Mutations at the interface of an antibody Fv with HpxZ

A phenylalanine on a helix of the oxalurate catabolism protein HpxZ offers its aromatic ring to a binder, with a glutamate and an arginine about one turn away on either side. The binder considered here is an antibody Fv, numbered sequentially along each chain. All structures and binding outcomes described below come from a model, and none has been measured.

Target sequence: MLPDDVNQADVLADVTAAFYRYEKALTGNDVAVLDELFWHDEKTVRYGAGENLYGIEEIRAFRLARPSAGLDRALRNTVITTYGHDMAVASTEFTRTGSTKIGRQMQTWVKMPEGWRIVAAHVSLMSE

Starting design: VH: QVQLQQSGPRLVRPSQTLSLTCAISGDSLDKVEVYYSWIRQSPSRGLEWLGRTKVFLRRTDDYAVSVKSRITVNPDTSRNQFTLQLNSVTPEDTALYYCARSENDDFILGDGFKYWGQGTLVTVSS VL: QSALTQPASVSGSPGQSITISCTGTSSDVGRGQDFSWYQQHPDKAPKVLLYENSRRPSGVSSRFSGSKSGNTASLTISGLQAEDQADYHCSSDLDGNTWVFGGGTKLTVL

A model of the two together, with the target as the first chain:
Amino acid sequence: MLPDDVNQADVLADVTAAFYRYEKALTGNDVAVLDELFWHDEKTVRYGAGENLYGIEEIRAFRLARPSAGLDRALRNTVITTYGHDMAVASTEFTRTGSTKIGRQMQTWVKMPEGWRIVAAHVSLMSE
Amino acid sequence: QVQLQQSGPRLVRPSQTLSLTCAISGDSLDKVEVYYSWIRQSPSRGLEWLGRTKVFLRRTDDYAVSVKSRITVNPDTSRNQFTLQLNSVTPEDTALYYCARSENDDFILGDGFKYWGQGTLVTVSS
Amino acid sequence: QSALTQPASVSGSPGQSITISCTGTSSDVGRGQDFSWYQQHPDKAPKVLLYENSRRPSGVSSRFSGSKSGNTASLTISGLQAEDQADYHCSSDLDGNTWVFGGGTKLTVL
């Protein structure tokens, strides 16, 4: 991949829109959009702070089982990088009122025929 | 109204396996973001966390280094209970054993042990 | 010994405020991130008073408060009452997956 193919303006804009559409769905607990934005495949992986989820069926089951309360969070130091026209990494830190922990989230996005989709995600927590 | 009810033998001979059962009522063993632990208490060591299991979807187990080679925590979803197995016990394993449940916040791991069983005093003696 | 150090005993009179400390090791690896506090009366299971350093579960009196500074957590009991006489245990996670407890503190109400 050539350096010129990193963060092409139209690709970065598209992934940025997808990323914040995910964030809005998360904080609003819009399970339908959360499910839409994860790649519907058995190869999709999500490592949460307390869960290892392999494949869309486990991710979907987790989303449906999770309580809806307390999803608000604030993002900081968000970094989105696109590589060519069909791959991106979106990384962010997040905080939540009432906790001293700092969350870190990394997502791998791929342009699928149906649109941009998360194919891998990782969330970890650290102390301030 | 979650309740944890313990059962098991109160006397175990050295070198044998200590086995205890914790039955859960008022909720499911395989509930999302819920963990089940064994914790013991002795005059010499105070409270000591031994290990836990999380059952929802993919089972994960975590064990204290001090007992990792000898311990197993086994869930049984069909009976809504989980067990402690501690192999090769010595008199140093004499303690009051508790099962406990912890729950996560949606975004934060590590929320304290909110529910406890009644305790089972196990003596390891010949 | 325990990775969390508590005083063996503390005492106070009814109406006083007392503070129990809990100090983790200074190691950079596995140091306690979130502290929890438990009250234990004789022949009873422990009862959680605080988690995440200062969060109080529903049904726990506001007389119990907590704080953390560096690797030291503090439990403060205000308006001390006779029924507060019990053992108090702190706990901390090492890495989010494993836990340790302090040695416990016996509180006597005089």
């Amino acid at each position: 991949m050539l350096p010129d193919d990193v963060n092409q303006a139209d690709v970065l804009a598209d992934v940025t829109a997808a990323f914040y559409r995910y964030e809005k769905a998360l904080t609003g607990n819009d399970v339908a959009v959360l499910d839409e934005l994860f790649w519907h495949d058995e190869k999709t992986v999500r490592y949460g702070a307390g869960e290892n989820l392999y494949g869309i069926e486990e991710i979907r089951a987790f989303r449906l089982a999770r309580p809806s309360a307390g999803l608000d969070r604030a993002l900081r130091n968000t970094v989105i990088t696109t590589y060519g026209h069909d791959m991106a990494v979106a990384s962010t830190e997040f905080t939540r009122t009432g906790s001293t922990k700092i969350g870190r989230q990394m997502q791998t996005w791929v342009k699928m025929p149906e649109g941009w989709r998360i194919v891998a995600a990782h969330v970890s927590l650290m102390s301030e | 109204q979650v309740q944890l009810q313990q059962s098991g033998p109160r006397l175990v001979r050295p070198s044998q396996t200590l086995s205890l059962t914790c039955a859960i009522s008022g909720d499911s063993l395989d509930k999302v973001e819920v963990y089940y632990s064994w914790i013991r208490q002795s005059p010499s060591r105070g409270l000591e966390w031994l290990g836990r299991t999380k059952v929802f979807l993919r089972r994960t187990d975590d064990y204290a280094v001090s007992v990792k080679s000898r311990i197993t925590v086994n869930p049984d979803t069909s009976r809504n209970q989980f067990t402690l197995q501690l192999n090769s016990v010595t008199p140093e394993d004499t303690a009051l054993y508790y099962c406990a449940r912890s729950e996560n916040d949606d975004f934060i791991l590590g929320d304290g042990f909110k529910y406890w069983g009644q305790g089972t005093l196990v003596t390891v003696s010949s | 010994q325990s990775a969390l150090t508590q005083p063996a005993s503390v005492s106070g009179s009814p109406g006083q405020s007392i503070t129990i400390s809990c100090t983790g090791t200074s190691s950079d690896v596995g140091r306690g991130q979130d502290f929890s506090w438990y009250q234990q009366h004789p022949d009873k299971a422990p009862k959680v008073l605080l988690y995440e350093n200062s969060r109080r579960p529903s049904g726990v009196s506001s007389r119990f408060s907590g704080s953390k500074s560096g690797n030291t957590a503090s439990l403060t009991i205000s308006g001390l009452q006779a029924e507060d006489q019990a053992d108090y245990h702190c706990s901390s996670d090492l890495d989010g997956n494993t836990w340790v407890f302090g040695g416990g503190t016996k509180l006597t109400v005089l």

That phenylalanine is target F62, and in the starting design heavy V32, E33, F56 and L57 gather around it. Heavy E33 and R58 form salt bridges with target R66 and E58, respectively. CDR-H3 reaches target L71, R96 and K101, while light D34 and D93 pair with the charge of that lysine. Each mutant is made from, and compared with, the best design so far.

The first mutant combines heavy Y35D and F56L. The tyrosine, in CDR-H1, hydrogen-bonds to the backbone of target G50, and the phenylalanine, in CDR-H2, rests against target F62 and A65. Computed binding goes down sharply, and the mutant is discarded. The model cannot place it reliably. Removing two aromatic rings may unsettle the loops, but neither mutation can be blamed alone.

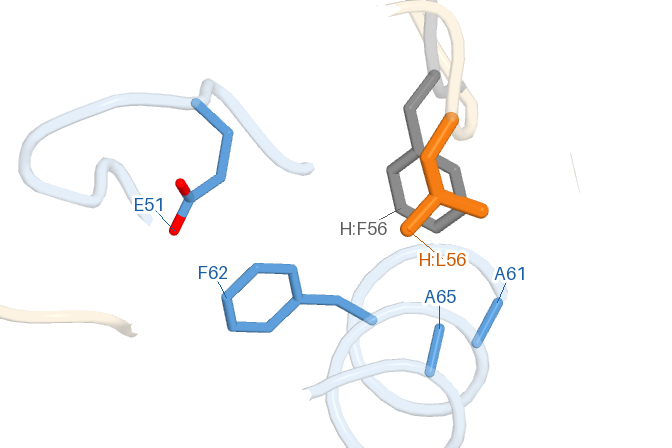
Heavy F56L is shown near target A61, F62 and A65, with the old side chain gray, the new one orange and target residues blue. Dashes in these pictures mark polar contacts in a single prediction; a bond that most other predictions lack is treated as absent in the text.

Heavy I108W comes with light Q33M. The isoleucine, in CDR-H3, lies against target K101, and the glutamine, in CDR-L1, grazes target S127. Predicted binding is essentially unchanged, so the starting design stays. The tryptophan spreads across target T95, R96, S99 and K101, the methionine brushes target T100 and K101, and light K68 gains a hydrogen bond to target T100. The broader contact brings no evident advantage.

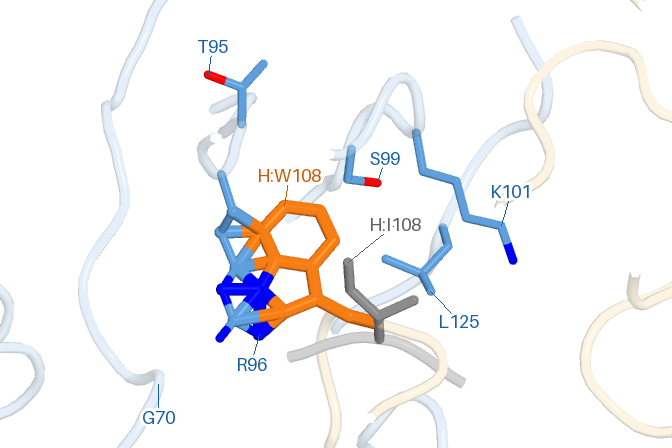
Heavy I108W is drawn with target T95, R96, S99 and K101.

Heavy I108V shortens the same isoleucine beside target K101 by one carbon. The mutant is about equal by the score and is not kept. Valine only skims target R96, which suggests that the contact with the lysine contributes little in this design.

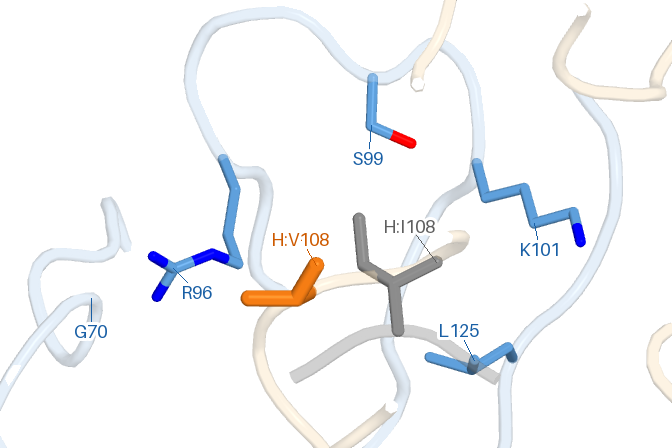
Heavy I108V appears beside target R96, S99 and K101.

Heavy F56A removes the ring that meets target F62 and A65, while heavy D105Y replaces a CDR-H3 aspartate in faint contact with target R96. The pair is predicted to impair binding and is dropped. Alanine makes no lasting contact, and the tyrosine now covers target F62, A65, R66 and P67. Heavy D106 also reaches target F62, and heavy E33 loses its salt bridge. CDR-H3 seems to move onto the vacated helix without making up for what is lost.

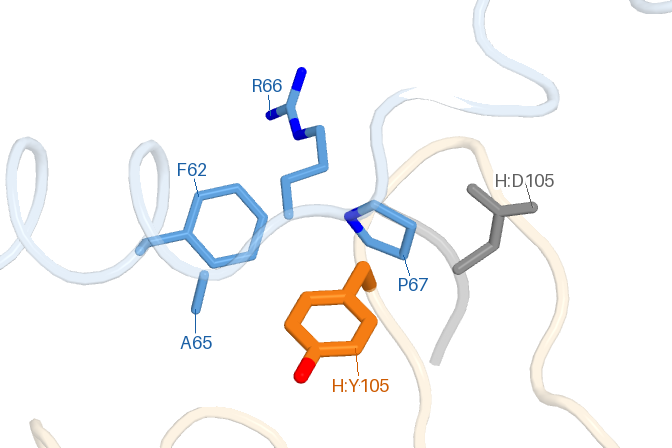
Heavy D105Y is shown with target F62, A65, R66 and P67, the old binder laid onto the new pose.

Heavy Y35W enlarges the residue that hydrogen-bonds to the backbone of target G50. Computed binding holds level, and tyrosine is retained. Tryptophan loses the bond and only just reaches the glycine, so the bond appears dispensable when an aromatic ring remains.

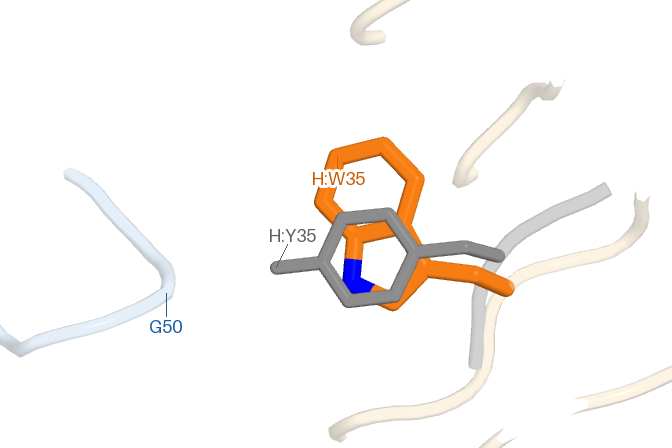
Heavy Y35W is drawn next to target G50.

Light E52D shortens a CDR-L2 glutamate that grazes target G98. By the model, the mutant is about as likely to bind as before, and it is set aside. Aspartate has only marginal contact with target G98, S99 and K101. Keeping the charge at a loosely engaged position probably changes little.

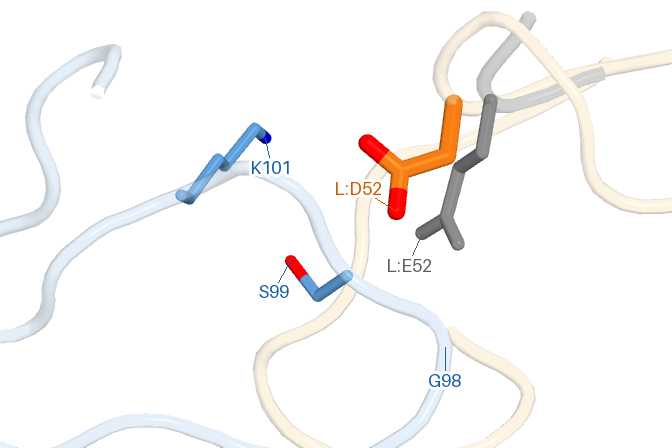
Light E52D appears with target G98, S99 and K101.

Heavy L57V alters a CDR-H2 leucine seated against target E58, A61 and F62. This mutation is predicted to impair binding severely, and leucine stays. No dependable model of the complex emerges. Valine is shorter and branches closer to the backbone, so it may fail to reach the helix or may distort the loop.

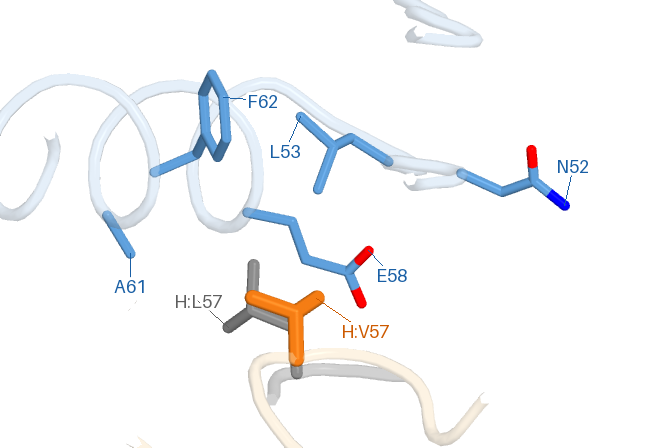
Heavy L57V is shown among target L53, E58, A61 and F62.

Heavy L109I moves the branch point of a CDR-H3 side chain that skims target K101 and L125. Computed binding hardly moves, and the mutation is not adopted. Isoleucine sits more closely against both residues, but the two hydrophobic isomers seem to serve about equally here.

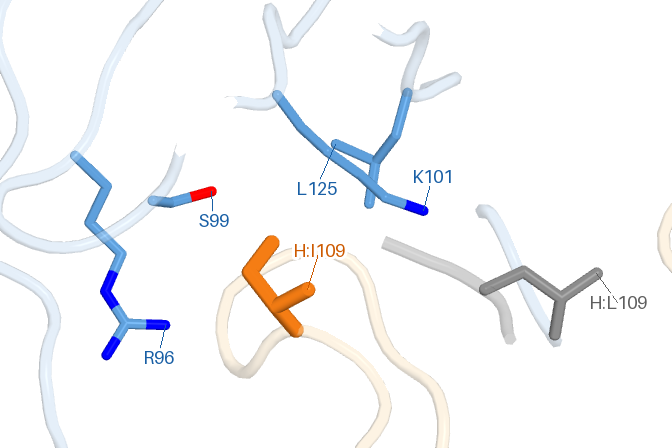
Heavy L109I is drawn with target K101 and L125, the old binder laid onto the new pose.

Heavy F56L and D105Y are next combined, replacing the ring against target F62 and A65 and the aspartate near target R96. The mutant is far inferior by the score and is rejected. Its position on the target is too uncertain to yield contacts. Alanine at heavy 56 does less harm alongside the same tyrosine, so lost side-chain volume cannot be the whole explanation.

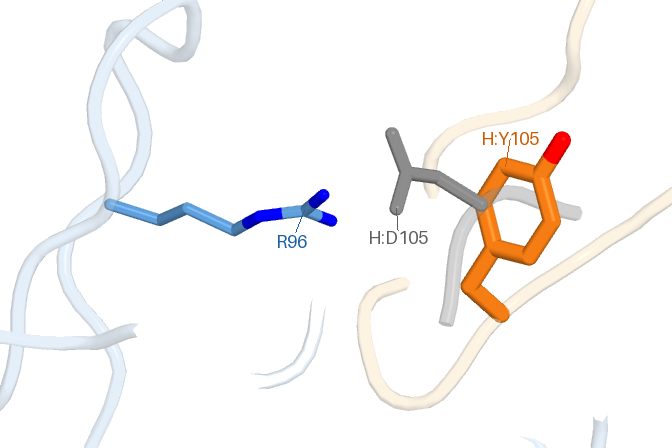
Heavy D105Y appears near target R96, the mutant laid onto the earlier design's pose.

Heavy D105G removes the side chain that grazes target R96. The mutation is predicted to improve binding, and this mutant becomes the best design so far. Glycine only brushes target A49, G50 and L125, but its neighbors gain contacts. Heavy D106 meets target A49 and forms a backbone hydrogen bond to target R96, and heavy F107 reaches target F62, although heavy E33 loses its salt bridge with target R66. A small, flexible residue probably lets CDR-H3 settle further into the site.

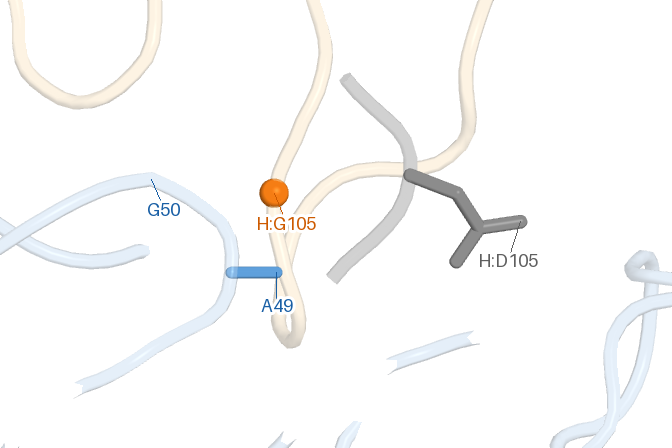
Heavy D105G is shown with target A49 and G50, the old binder laid onto the new pose.

Heavy V32P changes a CDR-H1 valine lying on target F62 and A65. Computed binding goes up, and the proline is carried forward with heavy G105. It keeps both contacts and adds target R66. Elsewhere, the heavy G105 backbone hydrogen-bonds to target R96 and light E52 to target S99, while heavy D106 gives up its contact with target G48 and its hydrogen bond to the target A49 backbone. Proline may hold the loop in a shape that suits the end of the helix.

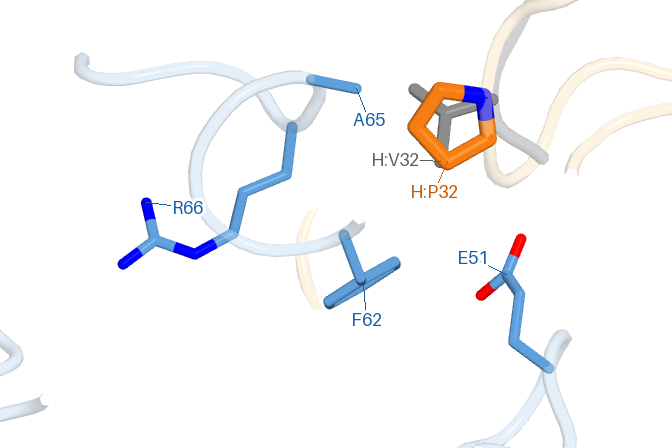
Heavy V32P is drawn beside target F62, A65 and R66.

Heavy F107I replaces a CDR-H3 ring lodged among target L26, F62, R66 and L71. By the model, the mutant is less likely to bind, and phenylalanine stays. Isoleucine retains only target R66 and L71, and the bond from heavy G105 to target R96 disappears. This largely hydrophobic patch seems to need the reach and flat face of the ring.

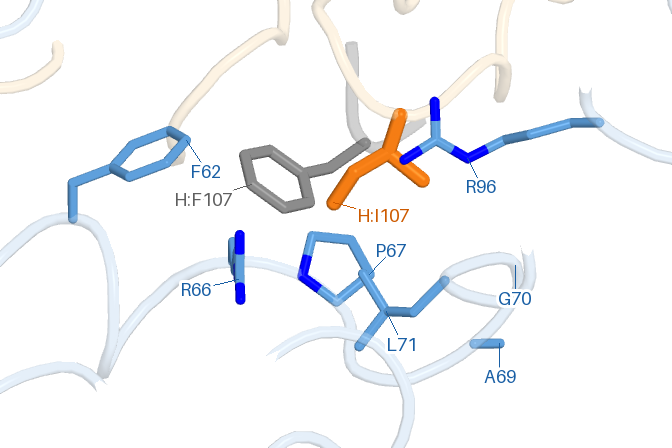
Heavy F107I appears among target F62, R66, L71 and R96.

Heavy N104H is paired with light Q33S. The asparagine, in CDR-H3, lightly touches target K101 and L125, as the glutamine does target S127. The score is much the same, and neither mutation is kept. Histidine skims target A49 and L125, and serine remains just within reach of target S127. New hydrogen bonds from heavy Y35 and the heavy I108 backbone bring no net predicted gain, and both mutated positions appear peripheral.

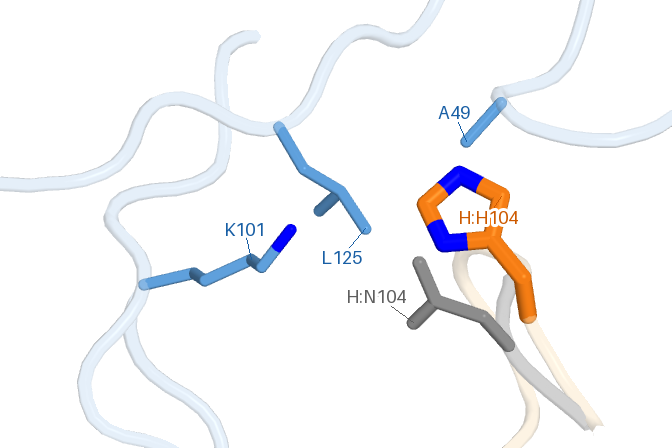
Heavy N104H is shown with target A49, K101 and L125.

Heavy N104K puts a positive charge in place of the same asparagine near target K101 and L125. Computed binding goes down, and the mutant is dropped. The new lysine lies close to target K101, and light E52 loses its hydrogen bonds to target T100. Repulsion between the lysines probably disturbs the fit against this target loop.

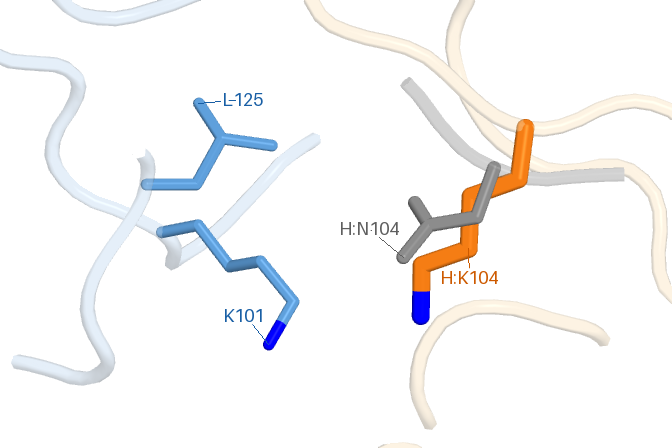
Heavy N104K is drawn near target K101 and L125.

Heavy N104L and L109F are made together. The asparagine borders target K101 and L125, and heavy L109 by now rests on target R96 and G98. The mutant is inferior by the score and is set aside. The new leucine merely grazes target G50, while the phenylalanine keeps the old contacts and adds target S99. Heavy F107 leaves target F62, and the hydrogen bonds from heavy G105 to target R96 and light E52 to target S99 are lost. Added bulk may displace CDR-H3, though the share of each mutation is unknown.

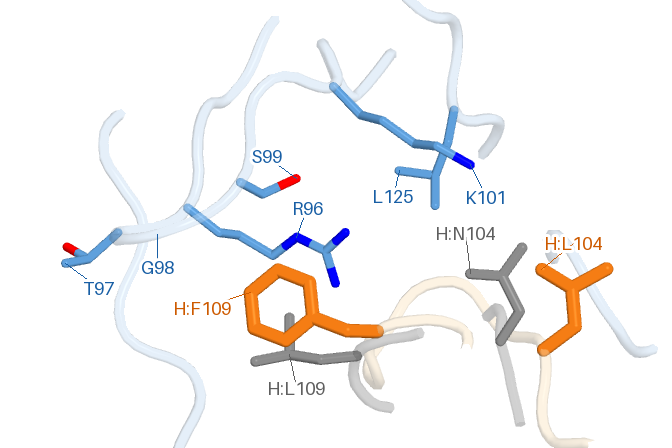
Heavy L109F and N104L appear with target R96, G98, S99, K101 and L125.

Heavy P32F substitutes an aromatic ring for the proline on target F62, A65 and R66. By the model, the mutant is far less likely to bind, so proline remains. Phenylalanine touches the same residues and also target P67. However, heavy E33 loses its contact with target F62 and its backbone hydrogen bond to target E51, and heavy L57 shifts from target E58 to F62. The large ring probably pushes its neighbors out of place, and the backbone restraint of proline is gone as well.

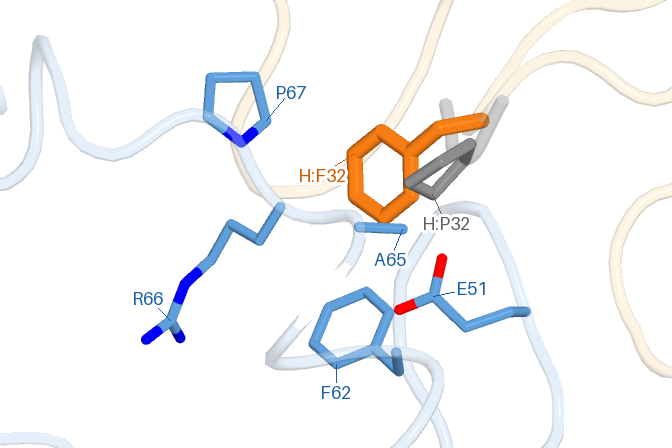
Heavy P32F is shown with target E51, F62, A65, R66 and P67.

Light S54R and R55I change adjacent residues of CDR-L2. The serine grazes target T100, while the arginine lies against target G98 and T100 and hydrogen-bonds to the backbone of that glycine. Together they are predicted to improve binding, and both are kept. Light R54 rests on target T100 and forms a salt bridge with target E128, and light I55 covers target S99 and T100. The relocated positive charge and the new nonpolar contact may both help, but neither is tested alone.

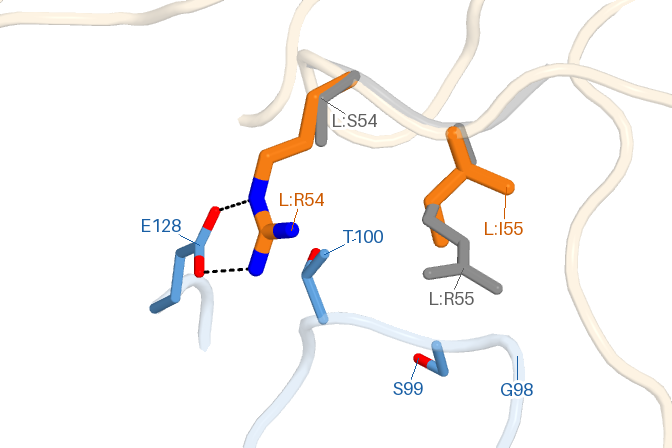
Light S54R and R55I are drawn with target G98, S99, T100 and E128.

This last mutant is the best design overall. It carries heavy V32P and D105G with light S54R and R55I. It is far superior to the starting design by the score, and its interface is modelled with confidence.

Final design: VH: QVQLQQSGPRLVRPSQTLSLTCAISGDSLDKPEVYYSWIRQSPSRGLEWLGRTKVFLRRTDDYAVSVKSRITVNPDTSRNQFTLQLNSVTPEDTALYYCARSENGDFILGDGFKYWGQGTLVTVSS VL: QSALTQPASVSGSPGQSITISCTGTSSDVGRGQDFSWYQQHPDKAPKVLLYENRIRPSGVSSRFSGSKSGNTASLTISGLQAEDQADYHCSSDLDGNTWVFGGGTKLTVL

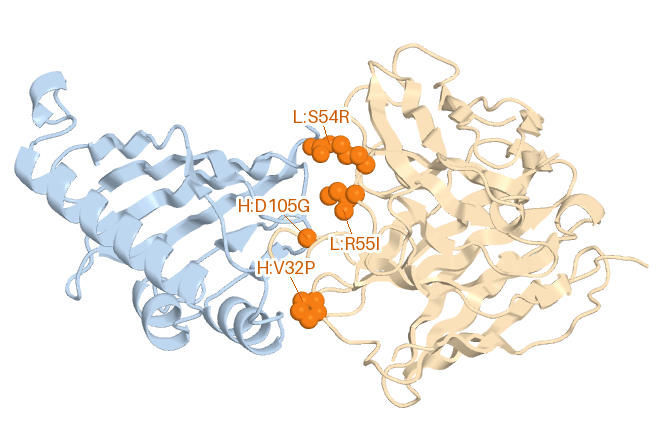
The whole final complex is shown with the target pale blue, the binder pale orange and the side chains that differ from the start as orange spheres.

The predictions favor a binder that surrounds the helix bearing target F62 with closely fitted nonpolar side chains: a compact proline at heavy 32, leucine at heavy 57, and phenylalanine at heavy 107, which also reaches target L26 and L71. Phenylalanine seems preferred at heavy 56 too, although it is only ever changed alongside another residue. Glycine is favored at heavy 105, probably because it lets the CDR-H3 backbone hydrogen-bond to target R96.

Around this core, the favored design matches the target's charges. Heavy K54, R58 and D106 pair with target E51, E58 and R46, and light D34 and R54 with target K101 and E128, while light E52 and I55 engage target S99 and T100. The predictions argue against smaller, beta-branched residues at heavy 57 and 107, a bulky ring at heavy 32, and a positive charge at heavy 104 beside target K101. Extra contact alone, as at heavy 108 and 109, is not enough to raise computed binding.